# Fitting an antibody to a YCII-related protein

A tryptophan sits on a helix of the YCII-related domain-containing protein from Cellulomonas, within a site that spreads over helices, strands and loops. This protein was the target for an antibody Fv. Nothing was measured in a laboratory: the structures were computed, and each effect was judged from the predicted interface.

Target sequence: MSTTTTWTVLLYGDEASWKALDGPALEALDASHRTFVARCAADGHEILASEQLEYAATARVVRRSAGRPAAPTDGPFAETAEQLGGFYLVRTADGVALAQLVAEVLTEDADIRPSVDHSA

Starting antibody: VH: EVQLVESGGGLVQPDGSLRLSCAVSGYDSSFLLNMNWIRQTPGKGLEWVASVKSNGEKYYNPSVKGRITISRDGSKNTFYLQMNSLRAEDTAVYYCAKLIFSFYYNFFDVWGQGTLVTVSS VL: DIQLTQSPSSLSASVGDRVTITCRASKSVNKYDINQLNWYQQKPGRAPKLLIYAADKLWSGVPSRFSGSGSGTDFTLTISSLQPEDFATYYCQQGYSGLWTFGQGTKVEIK

In silico complex, binder last:
């Protein structure tokens, strides 16, 4: 009937703002993710995997210069306030609906992209 | 609204085996939960026993390593603690507990009621 | 492995008293400016309930008479005016290492 594709939902935020959450705000953040999971199940979006990442400063960063790798360094990789905080890997027939659900329910910024289609 | 209910406790002889279950309700899938078993001995404090993270990684307290296995069923709504070669010091109330779904904080926001395991001859 | 040592092991106090419980970690539990030290209340026959997270942050629904303080290795839970329903055992827990550990507990008895 409908073709499913795997989408990666990359979640971003300002680490200083996340550190500043009080108890009610932290509970609301947790509840938003519970609601997202429940809505995915109800709407036919299959969550395949998820992860929460440590602070960006804990990362090991490898960069290329003139096609050659530099020695690994500590994070952050991104030199902006927004840092990658986690992800969902989602199989769905409707990535547009998935993105609308993320916007409706979650509070993080998100980059939502389909996996490369190797069939054609 | 997430609820955890343990079962499978009881009386067991030393060197025996027992499997505890933790049923999760109020969630459609336990896949995204970081689930833990925490035990409490009579008159003593709380001791973390085992974890299974959302990514499937499993961790064990060294005091029980090799004797205890945490697992998750295929439906992802039930967790198990398989306990083998039981000793008197394993006598405790066993709780399942959920780690908060958060990027930066590590605390247990939902606990079950506990199930008692008694190891005696 | 991070050991948490609570003091005192038990105490008796009257309704209205200020109660202070300490927790000392064997190493710093500060991770990137967050003190990963949490406090729980456990009443007889019940599972623990979270009171304080990240050393000094009040969890949702917890009465404001509970407060936490400290950093690094030394932490304090304070009950500003003890109520009859505060009869319980209190535990600290570190959230720094994935091998989670708890303090041995502090039993608070009313009267």
């Amino acid at each position: 009937m409908s073709t499913t594709t795997t989408w990666t939902v990359l979640l971003y935020g300002d680490e200083a703002s996340w550190k500043a959450l009080d108890g009610p705000a932290l509970e609301a953040l947790d509840a938003s993710h519970r609601t997202f999971v429940a809505r995915c199940a109800a709407d036919g979006h299959e969550i395949l995997a998820s992860e929460q990442l440590e602070y960006a400063a804990t990362a090991r960063v490898v960069r290329r210069s003139a096609g050659r790798p530099a020695a690994p360094t500590d994070g952050p990789f991104a030199e902006t306030a927004e840092q990658l905080g986690g992800f969902y890997l989602v199989r769905t027939a409707d990535g547009v609906a998935l993105a609308q659900l993320v916007a409706e329910v979650l509070t993080e910024d998100a980059d939502i992209r389909p996996s490369v289609d190797h069939s054609a | 609204e997430v609820q955890l209910v343990e079962s499978g406790g009881g009386l067991v002889q030393p060197d025996g085996s027992l499997r505890l279950s933790c049923a999760v309700s109020g969630y459609d899938s336990s896949f995204l939960l970081n689930m833990n078993w925490i035990r409490q001995t009579p008159g003593k404090g709380l001791e973390w026993v085992a974890s299974v993270k959302s990514n499937g990684e499993k961790y064990y307290n060294p005091s029980v390593k090799g004797r205890i296995t945490i697992s998750r069923d295929g439906s992802k709504n039930t967790f198990y603690l398989q306990m083998n070669s039981l000793r008197a010091e394993d006598t405790a109330v066993y709780y399942c507990a959920k780690l908060i779904f958060s990027f930066y904080y590590n605390f247990f926001d939902v606990w079950g009621q506990g199930t008692l395991v008694t190891v005696s001859s | 492995d991070i050991q948490l040592t609570q003091s005192p092991s038990s105490l008796s106090a009257s309704v209205g008293d200020r109660v202070t419980i300490t927790c000392r970690a064997s190493k710093s539990v500060n991770k990137y400016d967050i003190n990963q030290l949490n406090w729980y209340q456990q009443k007889p026959g019940r599972a623990p309930k979270l009171l304080i997270y990240a050393a000094d942050k009040l969890w949702s629904g917890v009465p404001s008479r509970f407060s936490g303080s400290g950093s690094g290795t030394d932490f304090t839970l304070t009950i500003s005016s003890l109520q009859p329903e505060d009869f319980a055992t209190y535990y600290c827990q570190q959230g720094y290492s994935g091998l989670w550990t708890f303090g041995q507990g502090t039993k608070v008895e009313i009267k």

Residues are numbered sequentially along each chain, not by an antibody convention. Each mutant was built from and compared with the baseline, the best design up to that point.

## The light-chain CDR-L1 loop

Changing light-chain tyrosine 32 to histidine was predicted to be tolerated, and the baseline stayed as it was. Both residues made a backbone hydrogen bond to target Lys19 and lay against target Tyr55, while a contact with target Ala57 shifted to Thr58. The smaller ring apparently did much the same job.

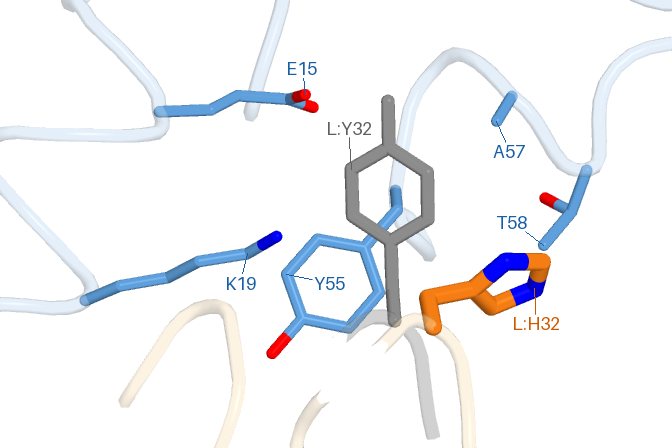
Light-chain tyrosine 32 to histidine, with the old side chain gray, the new one orange, and target residues including Lys19, Tyr55 and Thr58 blue. Only one of the repeated predictions is pictured each time, with dashes for its possible hydrogen bonds; the discussion ignores those that don't recur across predictions.

## The heavy chain against helices and strands

Heavy-chain leucine 33 to tyrosine, together with serine 54 to arginine, came out ahead in the prediction and became the baseline. In CDR-H1, Leu33 had lacked a steady partner, whereas tyrosine rested against target Arg34. In CDR-H2, Ser54 had only grazed target Ser50, but the longer arginine hydrogen-bonded to Ser50 and Gln52 on that strand. Heavy-chain Tyr27 lost its contact with target Arg34. Either change could have supplied the gain.

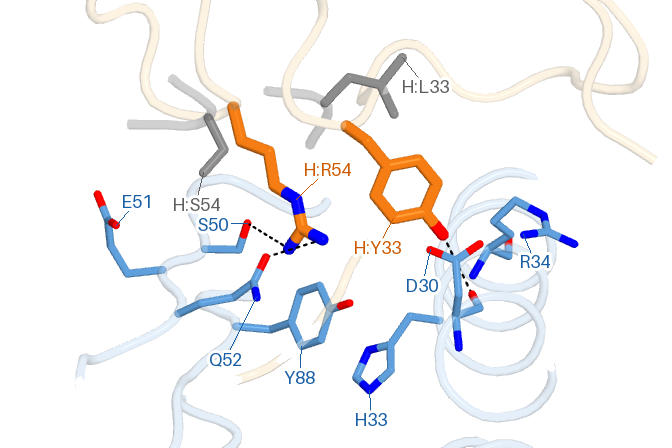
Heavy-chain serine 54 to arginine and leucine 33 to tyrosine, with target Arg34, Ser50 and Gln52.

With heavy-chain phenylalanine 31 to isoleucine and phenylalanine 101 to threonine, computed binding went down sharply. Phe31 had only brushed target Val37, but Phe101, in CDR-H3, had nestled among target Leu29, Asp30, His33 and Gln52. The mutant could not be placed reliably, so its contacts were unknown. Losing the well-surrounded ring at 101 seemed the likelier cause.

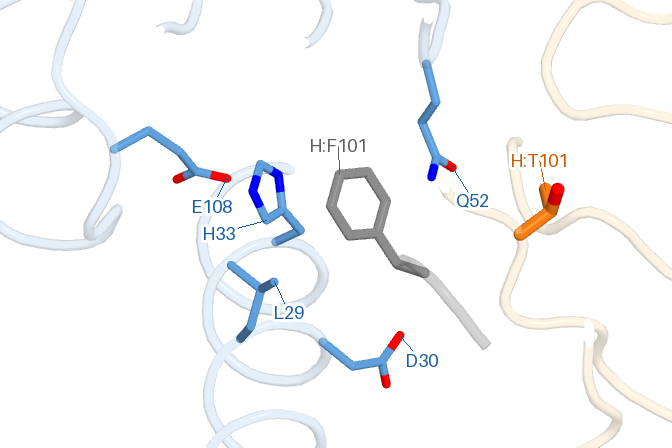
Heavy-chain phenylalanine 101 to threonine, laid onto the baseline's pose, with target Leu29, Asp30, His33 and Gln52.

Heavy-chain tyrosine 104 to asparagine and aspartate 109 to leucine made the modelled interaction weaker. Tyr104 had spanned target Glu15, Trp18, Lys19 and Tyr55, of which the short asparagine reached only Tyr55. Leucine removed a negative charge from beside target Asp30 but hardly touched that residue. Relieving like charges often helps, yet here any benefit was apparently outweighed, and the cost could not be assigned to either change.

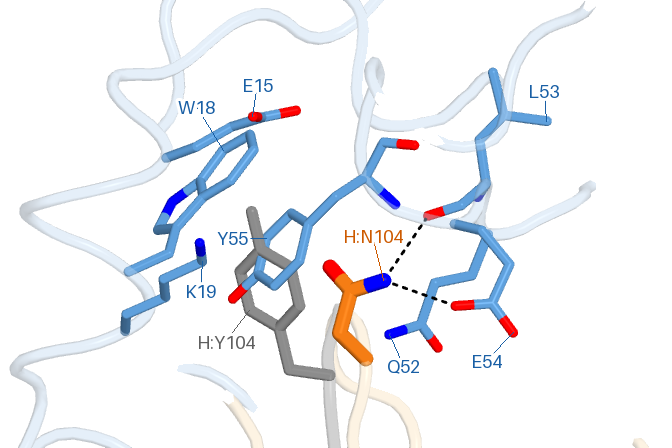
Heavy-chain tyrosine 104 to asparagine, with target Glu15, Trp18, Lys19 and Tyr55.

A mutant combining heavy-chain aspartate 28 to tryptophan, tyrosine 33 to phenylalanine and phenylalanine 101 to glycine came out far behind in the prediction. Trp28 settled against target Ala38, but position 33 let go of target Arg34. Gly101 kept the backbone hydrogen bond to target Asp30 while losing all the ring's packing, and heavy-chain Phe103 and Tyr104 also shed contacts. This suggested that the ring helped seat the rest of CDR-H3.

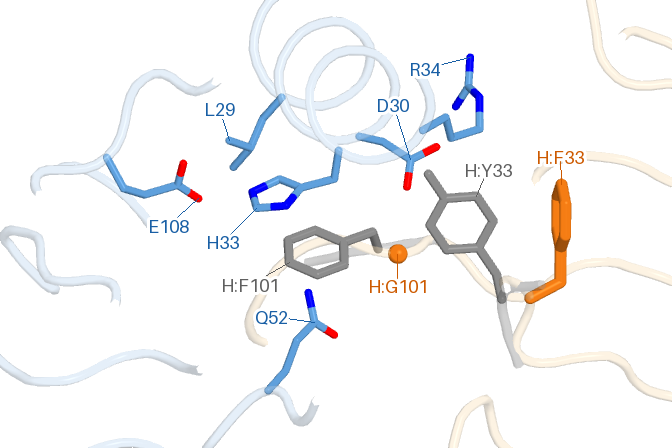
Heavy-chain phenylalanine 101 to glycine and tyrosine 33 to phenylalanine, with target Leu29, Asp30, His33 and Arg34.

## Where the light chain flanks CDR-H3

Light-chain tyrosine 32 to proline, aspartate 33 to phenylalanine and tryptophan 59 to methionine were together predicted to be severely damaging. Tyr32 had touched target Tyr55 and Thr58, Asp33 had no steady partner, and Trp59 in CDR-L2 had covered target Gly23, Leu26 and Glu27. No dependable arrangement emerged for the mutant. Proline may have distorted its loop, or methionine may have been a poor substitute for the broad tryptophan ring.

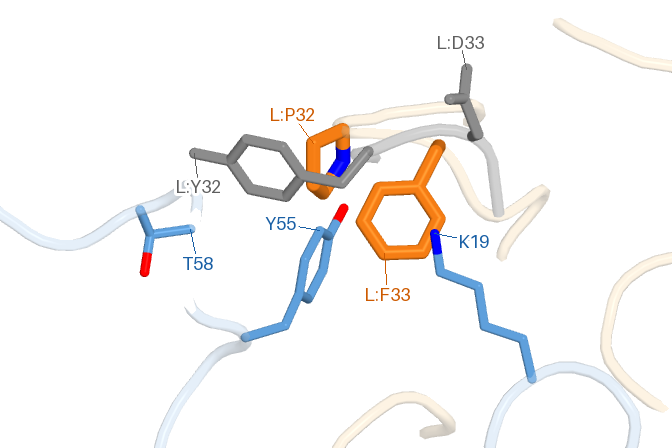
Light-chain tyrosine 32 to proline and aspartate 33 to phenylalanine, laid onto the baseline's pose, with target Lys19, Tyr55 and Thr58.

When heavy-chain phenylalanine 101 to glycine and tyrosine 104 to phenylalanine were joined by light-chain isoleucine 34 to leucine, computed binding went down. Phe104 preserved the tyrosine's packing, but Gly101 only skimmed target Gln52, and Leu34 eased away from target Lys19. Heavy-chain Lys98 and Ile100 switched from target Asp30 to Glu27, as though the loop had slipped along the helix without its ring at 101.

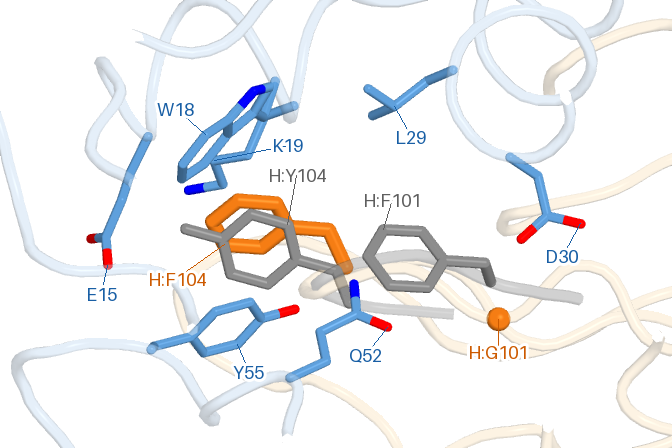
Heavy-chain tyrosine 104 to phenylalanine and phenylalanine 101 to glycine, with target Trp18, Asp30, Gln52 and Tyr55.

## Across the heavy-chain loops

Heavy-chain tyrosine 33 to glutamate with tyrosine 105 to isoleucine came out about level in the prediction and was not kept. Position 33 traded packing against target Arg34 for a glancing touch on Ser50. Position 105 lost its hydrogen bond to the backbone of target Lys19 and most of its contact with Leu26. New contacts may have compensated, as heavy-chain Tyr27 and Phe31 met target Arg34 and Ala41, respectively.

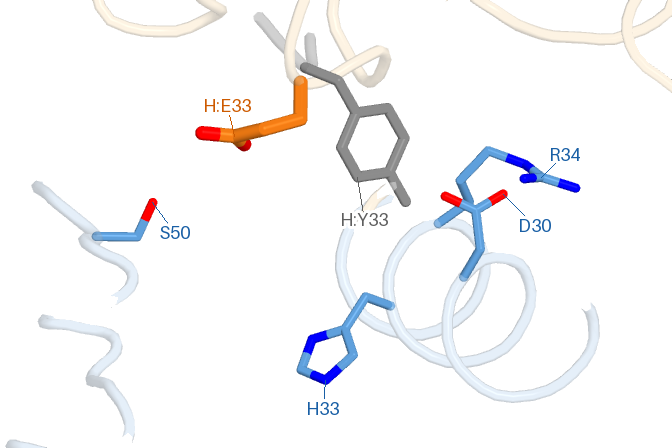
Heavy-chain tyrosine 33 to glutamate, with target His33, Arg34 and Ser50.

With heavy-chain phenylalanine 103 to tyrosine, the modelled interaction got stronger, and this mutant became the baseline. The ring still lay against target Trp18, Leu29, Gly85 and Glu108, and the residue now also touched Gln52 and hydrogen-bonded to Glu108. Tyrosine adds only a hydroxyl, a good donor for a carboxylate, so the gain plausibly came from adding a polar bond while preserving the fit. Elsewhere, heavy-chain Tyr33 gained a hydrogen bond to target Gln52.

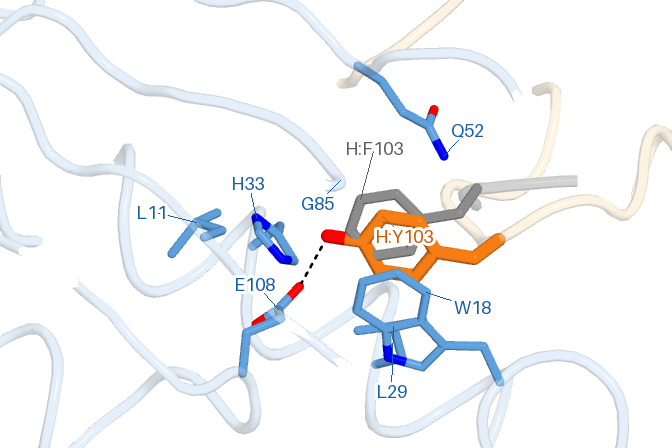
Heavy-chain phenylalanine 103 to tyrosine, with target Trp18, Leu29, Gln52, Gly85 and Glu108.

Heavy-chain asparagine 55 to glycine and aspartate 109 to leucine, with light-chain lysine 57 to leucine, came out behind in the prediction. Position 55 exchanged its hydrogen bond to target Glu51 for a backbone-to-backbone bond with Ser50. Leu109 leaned on target Asp30, and position 57 lost a faint contact with target Lys19. Losing the bond to Glu51 may have mattered, as may placing a greasy side chain against a carboxylate.

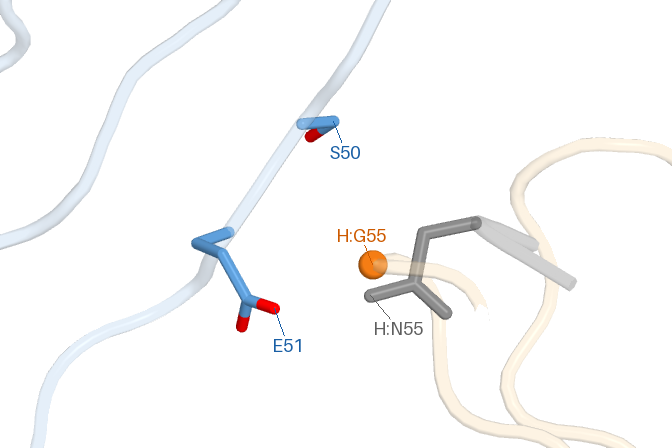
Heavy-chain asparagine 55 to glycine, with target Ser50 and Glu51.

The combination of heavy-chain leucine 32 to glutamine, isoleucine 100 to tyrosine and serine 102 to aspartate sent computed binding down steeply. In the baseline, Leu32 had grazed target Arg34, Ile100 had pressed on target Leu26 and Asp30, and Ser102 had made a backbone hydrogen bond to target Gln52. The mutant's placement was too uncertain to read. Crowding at 100 or an extra negative charge near this acidic surface could have been responsible.

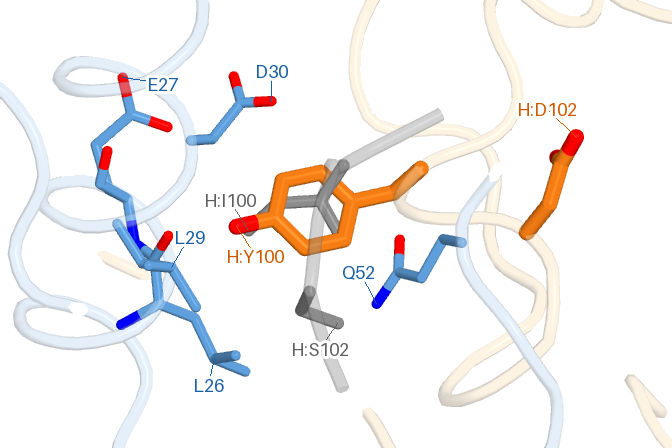
Heavy-chain isoleucine 100 to tyrosine and serine 102 to aspartate, with target Leu26, Asp30 and Gln52.

## The edges near target Arg34 and Tyr55

Heavy-chain tyrosine 33 to leucine, with light-chain tyrosine 32 to histidine and serine 97 to aspartate, was predicted to be advantageous and became the baseline. The restored Leu33 gave up the bond to target Gln52 and packed against Arg34. His32 kept only target Tyr55 among the tyrosine's partners, and position 97 had no steady target contact before or after. Meanwhile, heavy-chain Asp28 formed a salt bridge with target Arg34, and heavy-chain Arg54 hydrogen-bonded to target Tyr88. The benefit may therefore have been indirect; histidine alone had earlier made little difference.

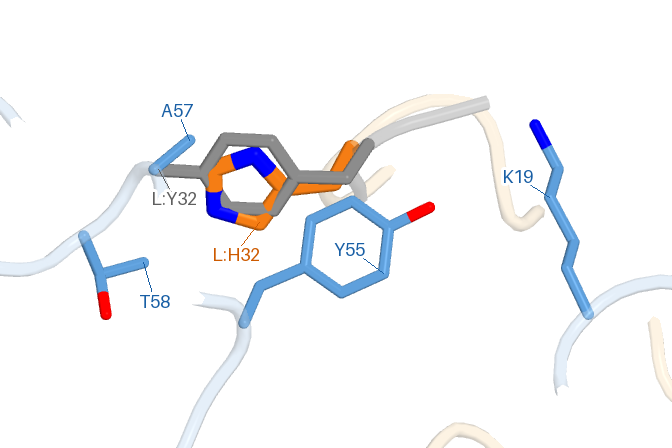
Light-chain tyrosine 32 to histidine, with target Lys19, Tyr55, Ala57 and Thr58.

## The rings of CDR-H3 and CDR-L1

Heavy-chain phenylalanine 101 to serine made the modelled interaction much weaker. Packing against target Leu29, Asp30 and His33 vanished, along with the backbone hydrogen bond to Asp30, leaving a marginal touch on Gln52. Heavy-chain Ile100 also lost target Leu26. Because this change came alone, it isolated the importance of Phe101, which the earlier combinations had only suggested.

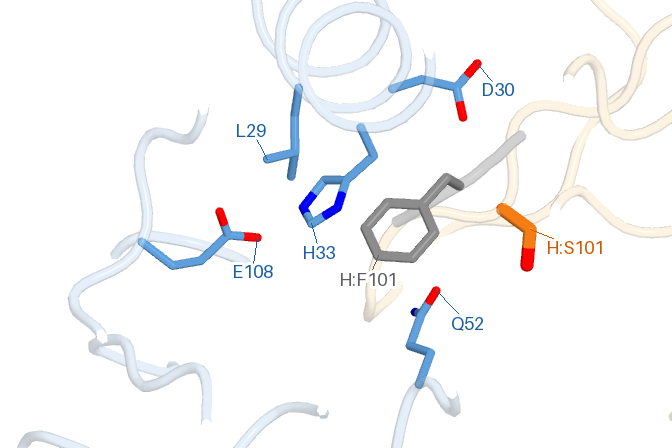
Heavy-chain phenylalanine 101 to serine, with target Leu29, Asp30, His33 and Gln52.

Pairing heavy-chain phenylalanine 101 to histidine with tyrosine 105 to lysine was predicted to be highly damaging. Phe101 had occupied its usual niche by target Leu29 and His33, while Tyr105 had engaged target Lys19 and Leu26. No trustworthy complex was obtained for the mutant. Histidine may have been too small and polar for the niche, although the lysine could also have contributed.

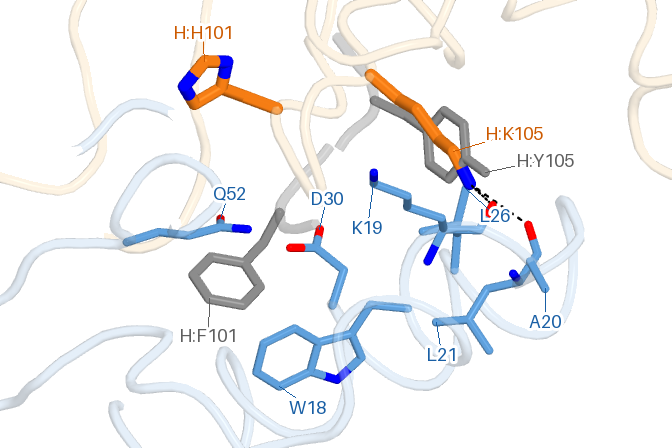
Heavy-chain tyrosine 105 to lysine and phenylalanine 101 to histidine, with target Lys19, Leu26, Asp30 and Gln52.

Light-chain histidine 32 to alanine left computed binding about the same, so histidine stayed. Alanine still touched target Tyr55 and made a backbone hydrogen bond to target Lys19. A ring therefore seemed unnecessary here.

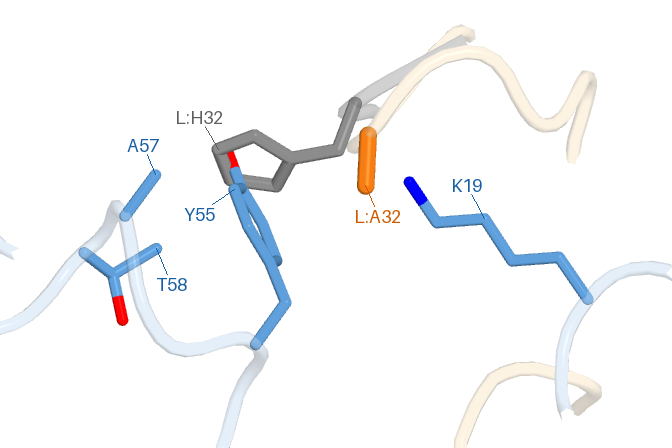
Light-chain histidine 32 to alanine, with target Lys19 and Tyr55.

Heavy-chain leucine 32 to lysine with tyrosine 104 to valine was predicted to be tolerated, without displacing the baseline. Lysine kept leucine's contacts with target Val37 and Ile47, presumably through its hydrocarbon stem. Valine retained target Trp18 and Lys19 but lost Tyr55 and the hydrogen bond and packing with Glu15. Since asparagine had earlier lost Trp18 and Lys19, covering those residues may have mattered more than having a ring.

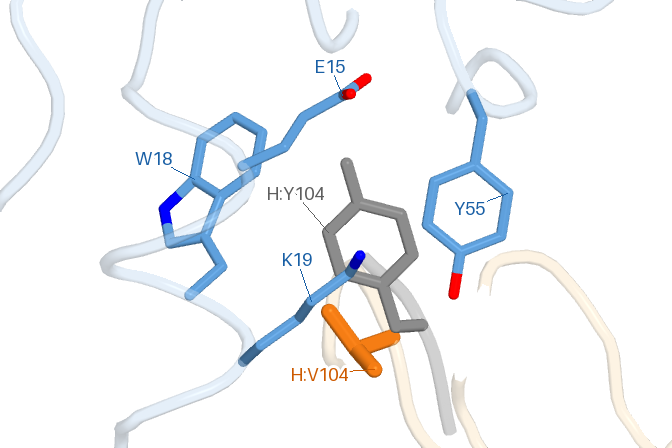
Heavy-chain tyrosine 104 to valine, with target Glu15, Trp18, Lys19 and Tyr55.

## The whole interface

The best design came out far ahead of the starting antibody in the prediction. It carried heavy-chain serine 54 to arginine and phenylalanine 103 to tyrosine, plus light-chain tyrosine 32 to histidine and serine 97 to aspartate.

Final antibody: VH: EVQLVESGGGLVQPDGSLRLSCAVSGYDSSFLLNMNWIRQTPGKGLEWVASVKRNGEKYYNPSVKGRITISRDGSKNTFYLQMNSLRAEDTAVYYCAKLIFSYYYNFFDVWGQGTLVTVSS VL: DIQLTQSPSSLSASVGDRVTITCRASKSVNKHDINQLNWYQQKPGRAPKLLIYAADKLWSGVPSRFSGSGSGTDFTLTISSLQPEDFATYYCQQGYDGLWTFGQGTKVEIK

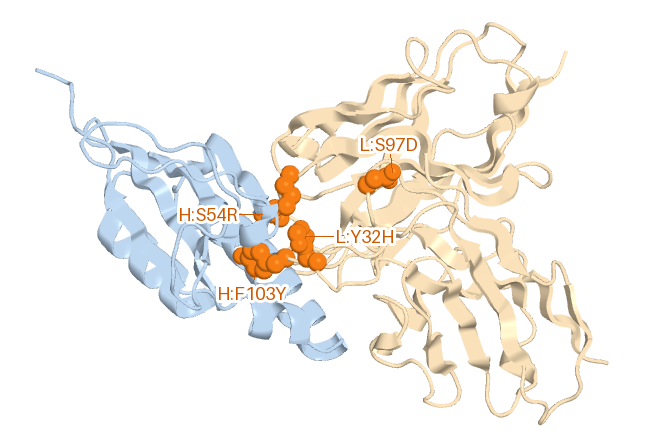
The whole final complex, with the target pale blue, the antibody pale orange, and side chains that differ from the start as orange spheres.

Against this target, the predictions favored an interface built on heavy-chain CDR-H3: a large hydrophobic ring at 101 against target Leu29, Asp30 and His33, and a tyrosine at 103 that packed beside target Trp18 while hydrogen-bonding to Glu108. Heavy-chain 104 appeared to need only enough nonpolar surface to cover target Trp18 and Lys19. Around this core, the favored design paired heavy-chain Asp28, Arg54 and Asn55 with target Arg34, Tyr88 and Glu51, respectively, and laid light-chain Trp59 over target Leu26, though none of these was tested alone. Light-chain 32 accepted tyrosine, histidine or alanine.

The clearest thing to avoid was a small or polar residue at heavy-chain 101. On the weaker evidence of combined changes, the predictions also disfavored leucine at heavy-chain 109, extra bulk at 100 alongside an acid at 102, and proline at light-chain 32 together with the loss of Trp59.